The starting design was an antibody Fv modelled against a beta-lactamase-inhibitor-like PepSY-like domain-containing protein from Sutterella megalosphaeroides.

Target sequence: MADAVPEVVRAYVQTTFGDIPRIEWDFDEDTNTFEADFELAGDREVELRIRPDGTLFSAKEDVPASEIPEYVKAAALKEIPGARILGANKLTDRTGTVLWDVGLRATNNGRFYRNVRIPEQQLKR

Starting Fv: VH: EVQLVESGGGLMRPGGSLKLSCAASGFKIDKYAMSWVRQTPEKRLEWVAYISHKGDWKYYADTEKGRFTISRDNAKNTLYLQLSSLKIEDTAMYYCVREGSDYYPFDYWGQGTSVTVSS VL: DIKMTQSPSSMYASLGERVTFTCKASQDISNFLSWFQQRPGKSPKTLIYRASNLFDGVPSRFSGSGSGQDYSLTISSLEYEDMGVYFCLQNYATPFTFGGGTKLELK

Folding the sequences together gives this model.
Amino acid sequence: MADAVPEVVRAYVQTTFGDIPRIEWDFDEDTNTFEADFELAGDREVELRIRPDGTLFSAKEDVPASEIPEYVKAAALKEIPGARILGANKLTDRTGTVLWDVGLRATNNGRFYRNVRIPEQQLKR
Amino acid sequence: EVQLVESGGGLMRPGGSLKLSCAASGFKIDKYAMSWVRQTPEKRLEWVAYISHKGDWKYYADTEKGRFTISRDNAKNTLYLQLSSLKIEDTAMYYCVREGSDYYPFDYWGQGTSVTVSS
Amino acid sequence: DIKMTQSPSSMYASLGERVTFTCKASQDISNFLSWFQQRPGKSPKTLIYRASNLFDGVPSRFSGSGSGQDYSLTISSLEYEDMGVYFCLQNYATPFTFGGGTKLELK
Repeated sequence: MADAVPEVVRAYVQTTFGDIPRIEWDFDEDTNTFEADFELAGDREVELRIRPDGTLFSAKEDVPASEIPEYVKAAALKEIPGARILGANKLTDRTGTVLWDVGLRATNNGRFYRNVRIPEQQLKR
Repeated sequence: EVQLVESGGGLMRPGGSLKLSCAASGFKIDKYAMSWVRQTPEKRLEWVAYISHKGDWKYYADTEKGRFTISRDNAKNTLYLQLSSLKIEDTAMYYCVREGSDYYPFDYWGQGTSVTVSS
Repeated sequence: DIKMTQSPSSMYASLGERVTFTCKASQDISNFLSWFQQRPGKSPKTLIYRASNLFDGVPSRFSGSGSGQDYSLTISSLEYEDMGVYFCLQNYATPFTFGGGTKLELK
């Protein structure tokens, strides 16, 4: 299966992330993209969708709470004060635009989980 | 062609339970977040619940107060909503909806399944 | 919770008219605003996402605009099939919330 992945697609991963020892490859007929799933140091899971010509369609990185930038946490807590941050997904679209989807536990009676979608462009440190 | 077909609705008494299903075709649900949205008899739309594509994140509207459970079976390409402790105000048409790529909500809607709660 | 206020609640308009609906959020929602159309007897259909992007297959007479708290949907030249109820939705933060709808009736 890995040999069926175009060389330019595999090169994107190597150029962007370096040598990754184990990559799960798949193909998504809906978006006509190769999917790469792998893990970085610090429990950061990455899902890439790369077009056959080697250009990025999207990237999604699971980011544990300890690794979320402080300015992102502050923006999320401004929206839901007193909540506990559980983690985030860092999303990069085909234009390079970054979005943080922050997961929180809102502790109104301890029952409710929330998310807040924070565009990185609006945060700027 | 993307299709979402809901089933499992019906007439219930207060306090009852019901499990709604949504059969997806034309795409793999394991690639998408999914939600349930309901429409009241007054025609108001209310988001009910959300589940991430891996199922590791679930979010619920406050009005359900812990009575509903969203789940997915990606191998069967099916989304579920367990309704428990039903109230009269849960009467609605229940829609299965897909969240699109890049968090575009509700790009495809099912045709709905009707839940009526009355004494 | 983020409250979405749509206005007007209903309107009458003639074929060929330019029609604009508004949707106001109780806070800045960073363009995480969608518009849906519900024709009589049908389930809702997506028209606009991310405030201004036309969903695939939606006629070009529909357009969305706005930012921050204030958003609009415009139909440039009203057609008979545009009759129905129009809803906005914020998906900036859960709980996701809809506006109360604007009913469009043709005269």

Residues are numbered sequentially along each chain, with no antibody numbering scheme. The Fv lay mostly across the target's strands. Light CDR-L3 ran alongside target residues Arg114 to Arg117, making backbone hydrogen bonds. Heavy CDR-H2 set Lys54 against the target's Glu45, Glu47 and Asp62, and Trp57 against its Leu86 and Gly103. In CDR-H3, heavy Glu99 formed a salt bridge with target Arg117.

All structures and effects here came from comparing computed models, and none was measured. Each round mutated the incumbent, the best design up to that point, and was judged against it.

Round 1 tried light T94E, and predicted affinity decreased sharply. The original threonine, in CDR-L3, hydrogen-bonded to target Asn115 through both backbone and side chain. With glutamate, the model found no reliable placement for the Fv. A longer, charged side chain may not have fitted that close pairing.

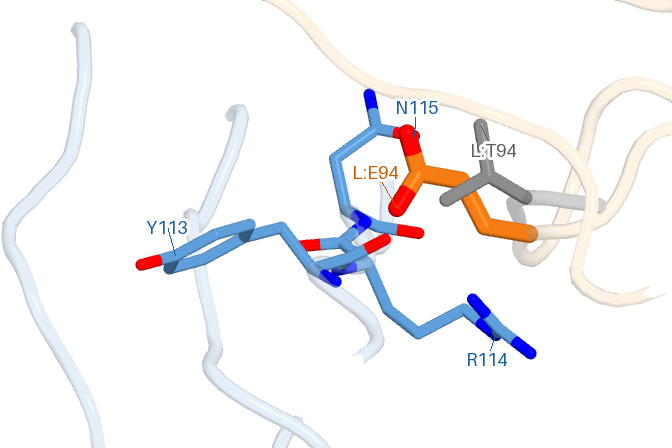
Light T94E near target Tyr113, Arg114 and Asn115, with the variant overlaid on the earlier pose, the old side chain gray, the new one orange and target residues blue. Dashes in these pictures mark polar contacts in a single prediction; only those that persist from model to model count as bonds in the text.

Light T94I, in round 2, was also a far poorer predicted binder, again without a trustworthy pose. Isoleucine keeps threonine's branched shape but is a little larger and has no hydroxyl. This suggested that hydrogen bonding to target Asn115 mattered, and that charge alone had not caused the previous result.

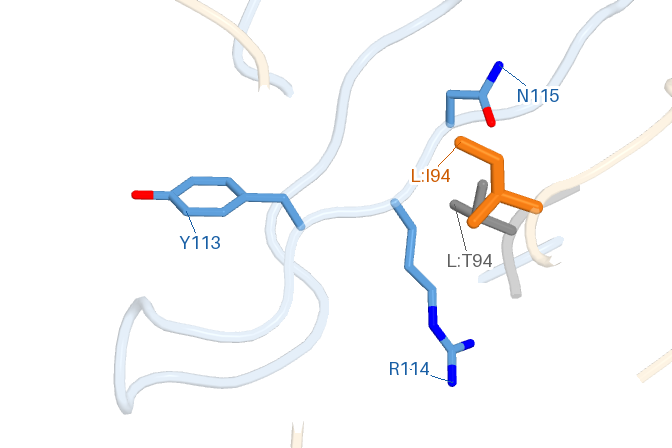
Light T94I beside target Tyr113, Arg114 and Asn115.

In round 3, light Y92W was predicted to weaken binding. Tryptophan preserved this CDR-L3 position's packing against target Glu79 and Val116 and its backbone pairing with Arg117. It added a hydrogen bond to the Arg117 backbone but gave up tyrosine's bond to Glu79, which was perhaps the more valuable one.

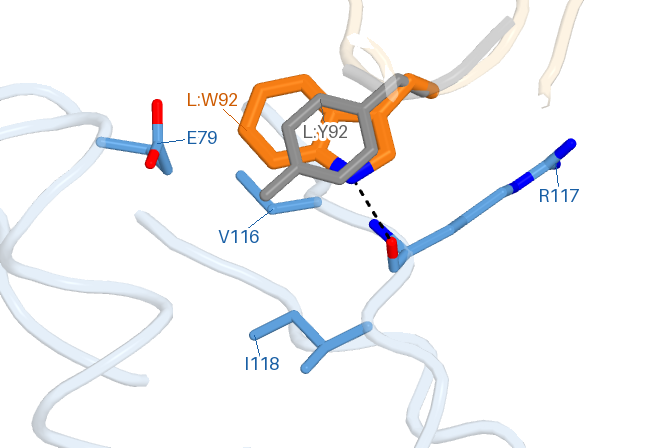
Light Y92W among target Glu79, Val116, Arg117 and Ile118.

Round 4 introduced light T94Y, which was expected to reduce affinity greatly. No dependable pose emerged. Tyrosine has a hydroxyl, but at the far end of a large ring, where it probably could not reproduce threonine's short reach to target Asn115.

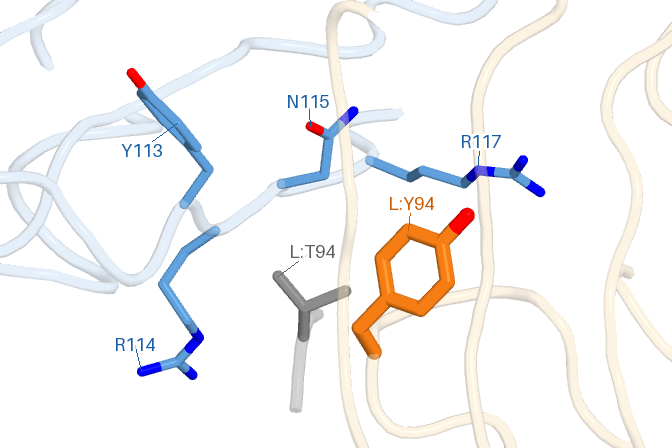
Light T94Y with target Tyr113, Arg114, Asn115 and Arg117.

Light P95Y followed in round 5 and was predicted to destabilize the complex. Both residues rested against target Arg114. A few contacts appeared elsewhere, including a hydrogen bond from heavy Tyr59 to target Asn115, while light Phe96 came away from target Arg117. These shifts did not clearly explain the outcome, though proline may have helped hold CDR-L3 in shape.

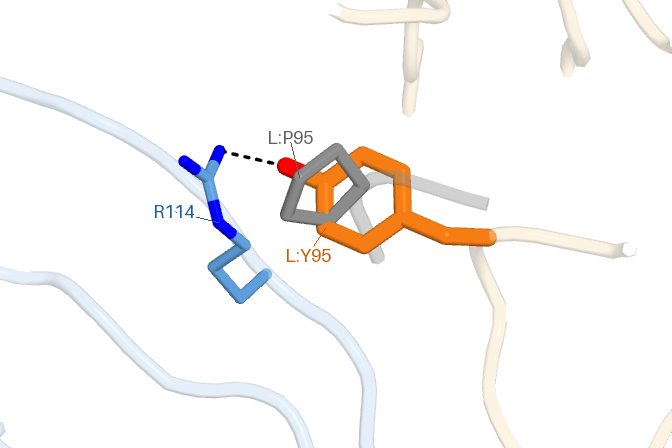
Light P95Y next to target Arg114.

Round 6 combined heavy Y103D with light Q27N/P95H, and predicted affinity fell steeply. In the incumbent, heavy Tyr103 lay against target Leu91, light Gln27 hydrogen-bonded to target Glu79, and light Pro95 touched target Arg114. The variant could not be placed with confidence, and no single mutation could be blamed.

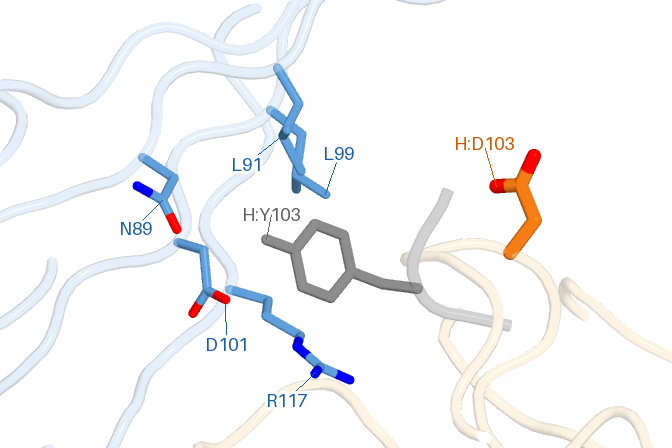
Heavy Y103D, with the variant overlaid on the earlier pose, near target Asn89, Leu91, Leu99, Asp101 and Arg117.

With heavy D102Q in round 7, predicted affinity increased. The CDR-H3 aspartate had only grazed target Asp93. Glutamine settled against target Leu91, Leu99, Asp101 and Arg117, hydrogen-bonding to Asp101 and, through its backbone, to Arg117. A longer, neutral amide plausibly suited a patch where nearby acids would repel another carboxylate. This design became the incumbent.

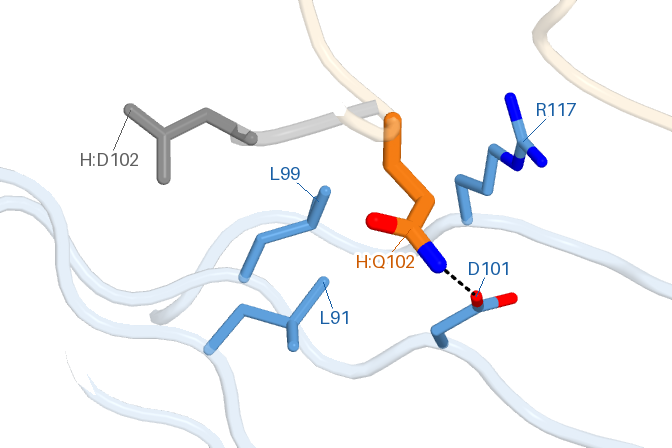
Heavy D102Q with target Leu91, Leu99, Asp101 and Arg117, the old binder overlaid on the new pose.

Round 8 tested heavy D56K, which was predicted to strengthen binding. The CDR-H2 aspartate had made no lasting contact, whereas lysine reached target Asp62 and formed a salt bridge. Heavy Lys54 lost its bridge to target Glu45, but heavy Trp57 gained contact with target Gly87, and the backbone of heavy Tyr60 bonded to target Arg114. Reversing the charge beside an acidic patch was the likely benefit, and the mutation was carried forward.

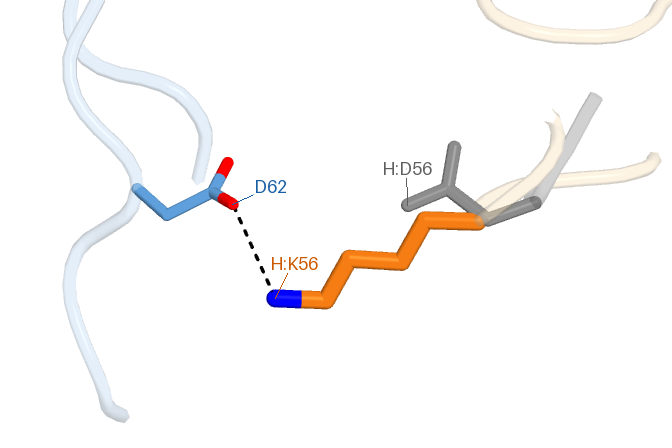
Heavy D56K beside target Asp62.

Heavy Y103R with light D28N/F32G made a poorer predicted binder in round 9. Heavy Arg103 still touched target Leu91 but lost tyrosine's contact with Leu99. Light position 28 stayed out of the interface, while glycine at light 32 removed the ring that had covered target Leu99, Arg117 and Pro119. The pose shifted, giving light Arg50 a salt bridge to target Asp93 and breaking that of heavy Lys56. Lost aromatic packing was a plausible cause, though the mutations were not tested separately.

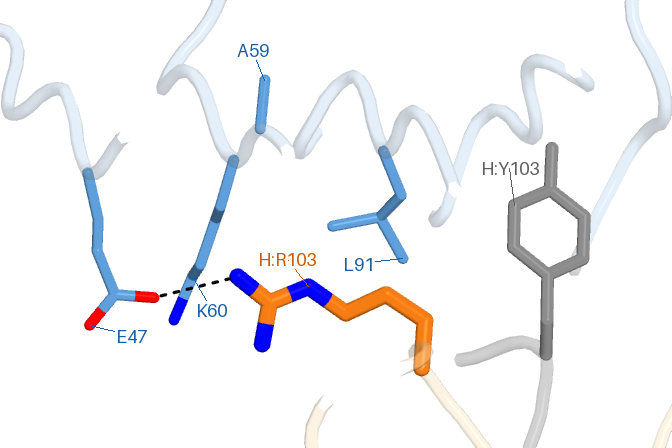
Heavy Y103R with target Glu47, Ala59, Lys60 and Leu91, the old binder overlaid on the new pose.

In round 10, heavy W57R was expected to reduce affinity. Tryptophan had lain over target Leu86, Gly87 and Gly103, whereas arginine only brushed that area. Glycines leave a strand's surface open, which probably favored a broad, flat ring over a flexible, charged chain.

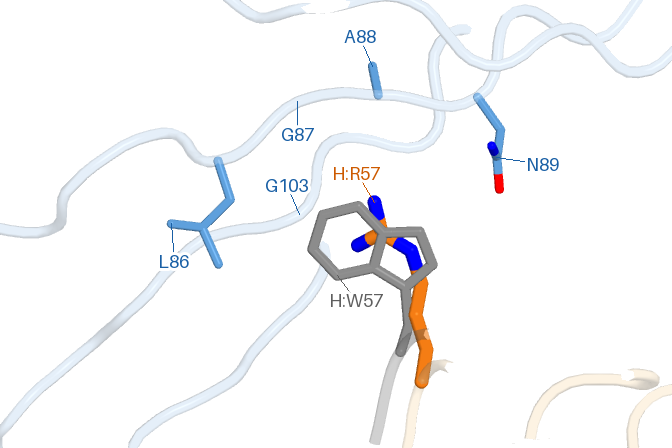
Heavy W57R over target Leu86, Gly87, Ala88, Asn89 and Gly103.

Light T94F, in round 11, was predicted to destabilize the complex severely. Like tyrosine, phenylalanine left the model without a credible pose. It was bulky and offered target Asn115 no side-chain hydrogen bond, and either feature could have been costly.

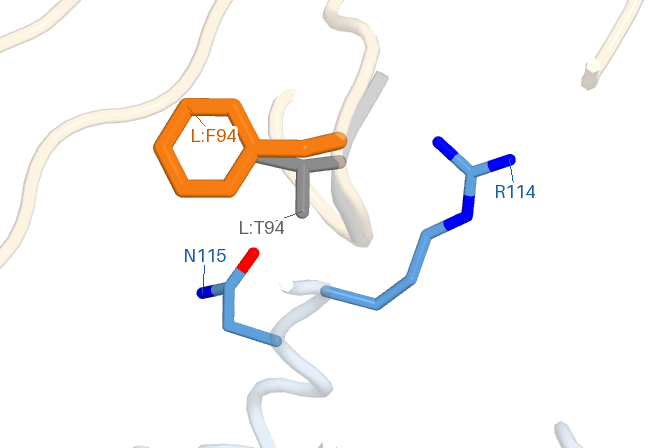
Light T94F near target Arg114 and Asn115.

Round 12 tried heavy W57M, and predicted affinity decreased. Methionine left the target's Leu86 and glycine patch and made only a glancing contact with Tyr113. The neighboring heavy Lys56 also lost its salt bridge. Taken with the arginine result, this suggested that the site needed tryptophan's broad surface, and that hydrophobicity alone was not enough.

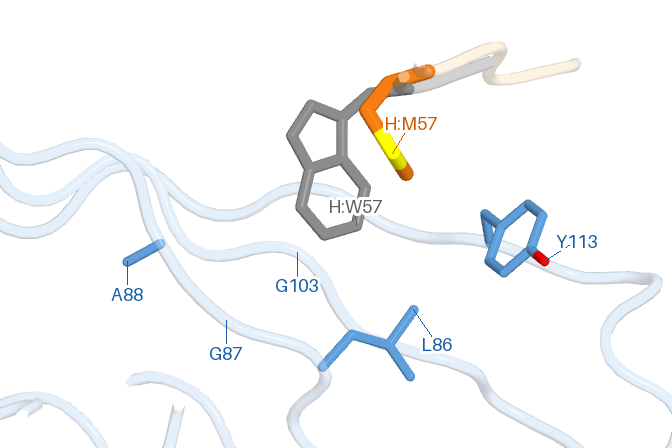
Heavy W57M with target Leu86, Gly87, Ala88, Gly103 and Tyr113.

Light T94N was predicted to weaken binding in round 13, though less drastically than the other substitutions there. Asparagine kept the backbone pairing and a side-chain hydrogen bond with target Asn115, but not threonine's full network. It also leaned on target Arg114, which lost its contacts with heavy Tyr60 and light Pro95. A small polar residue seemed to be only a partial substitute.

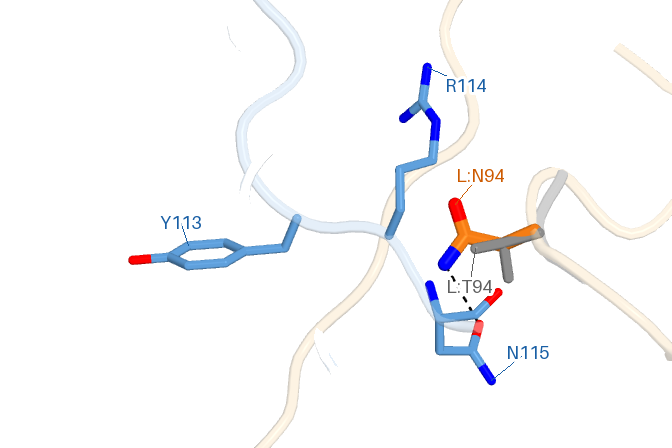
Light T94N alongside target Tyr113, Arg114 and Asn115.

For light Y92E in round 14, predicted affinity decreased markedly. The backbone pairing with target Arg117 survived, but the ring's packing and its hydrogen bond to target Glu79 were gone. Glutamate also put a negative charge close to Glu79. Repulsion on top of lost packing would explain why it fared worse than tryptophan had.

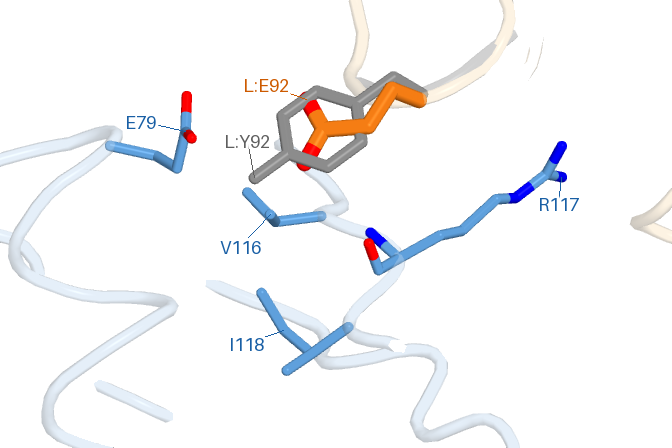
Light Y92E among target Glu79, Val116, Arg117 and Ile118.

Round 15 joined heavy S101D to light N91D/A93R, a combination predicted to stabilize the complex. Heavy Ser101 had made no stable contact, while aspartate formed a salt bridge with target Arg49 and touched Phe57. Light Asp91 replaced a backbone hydrogen bond to target Arg117 with a salt bridge. Light Arg93 kept alanine's contact with target Val116 and added a bridge to Glu79. Each new charge thus met an opposite one, but the pose also shifted, and their separate contributions were unknown. All three entered the incumbent.

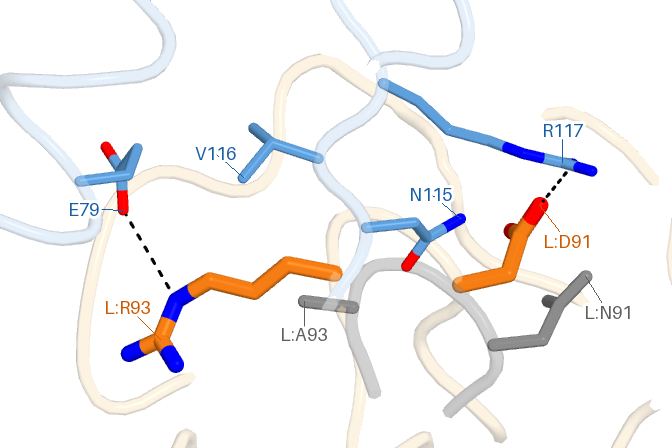
Light N91D/A93R with target Glu79, Asn115, Val116 and Arg117.

In round 16, light F32W gave a poorer predicted binder. Tryptophan in CDR-L1 still lay against target Leu99 and Arg117 but lost phenylalanine's contact with Pro119. Across the interface, heavy Lys31 gained contacts and heavy His53 lost some. The larger ring may have sat less neatly and nudged the Fv.

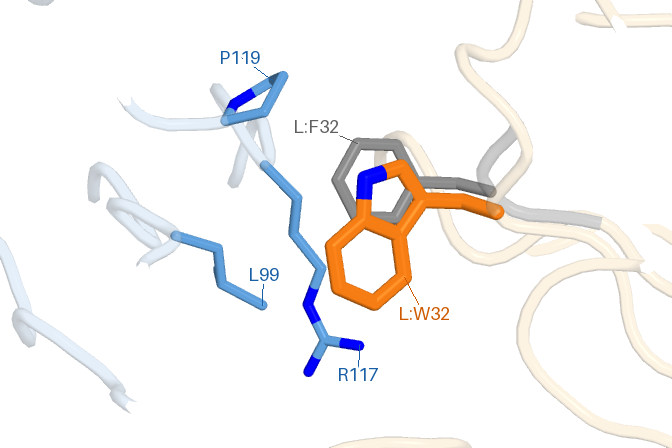
Light F32W beside target Leu99, Arg117 and Pro119.

The best design overall was the one from round 15, carrying heavy D56K/S101D/D102Q and light N91D/A93R. It was a far better predicted binder than the start, with a confidently modelled interface. In its shifted pose, heavy Gln102 had moved to target Phe57, Asp93 and Arg94, while heavy Tyr103 lay along target Ser58 to Lys60 and against Leu91.

Final Fv: VH: EVQLVESGGGLMRPGGSLKLSCAASGFKIDKYAMSWVRQTPEKRLEWVAYISHKGKWKYYADTEKGRFTISRDNAKNTLYLQLSSLKIEDTAMYYCVREGDQYYPFDYWGQGTSVTVSS VL: DIKMTQSPSSMYASLGERVTFTCKASQDISNFLSWFQQRPGKSPKTLIYRASNLFDGVPSRFSGSGSGQDYSLTISSLEYEDMGVYFCLQDYRTPFTFGGGTKLELK

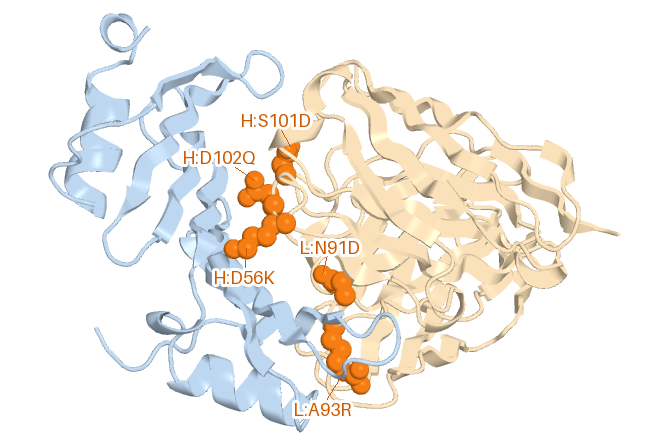
The whole final complex, with the target pale blue, the binder pale orange and side chains that differ from the start shown as orange spheres.

For this target, the predictions favored keeping CDR-L3 closely paired with the Arg114 to Arg117 strand. That meant threonine at light 94 to bond with target Asn115, tyrosine at light 92 to meet target Glu79, and proline at light 95. They also favored aromatic rings of the right size: tryptophan at heavy 57 over the target's Leu86 and glycines, and phenylalanine at light 32 against its Leu99, Arg117 and Pro119.

Around those anchors, the models preferred neutral glutamine at heavy 102 and complementary charges, such as lysine at heavy 56 facing target Asp62. As a set, they also favored aspartates at heavy 101 and light 91 for target Arg49 and Arg117, with arginine at light 93 for target Glu79. The main changes to avoid, by these predictions, were bulky, nonpolar or acidic residues at light 94, an acid beside target Glu79, and replacing the well-seated aromatic rings.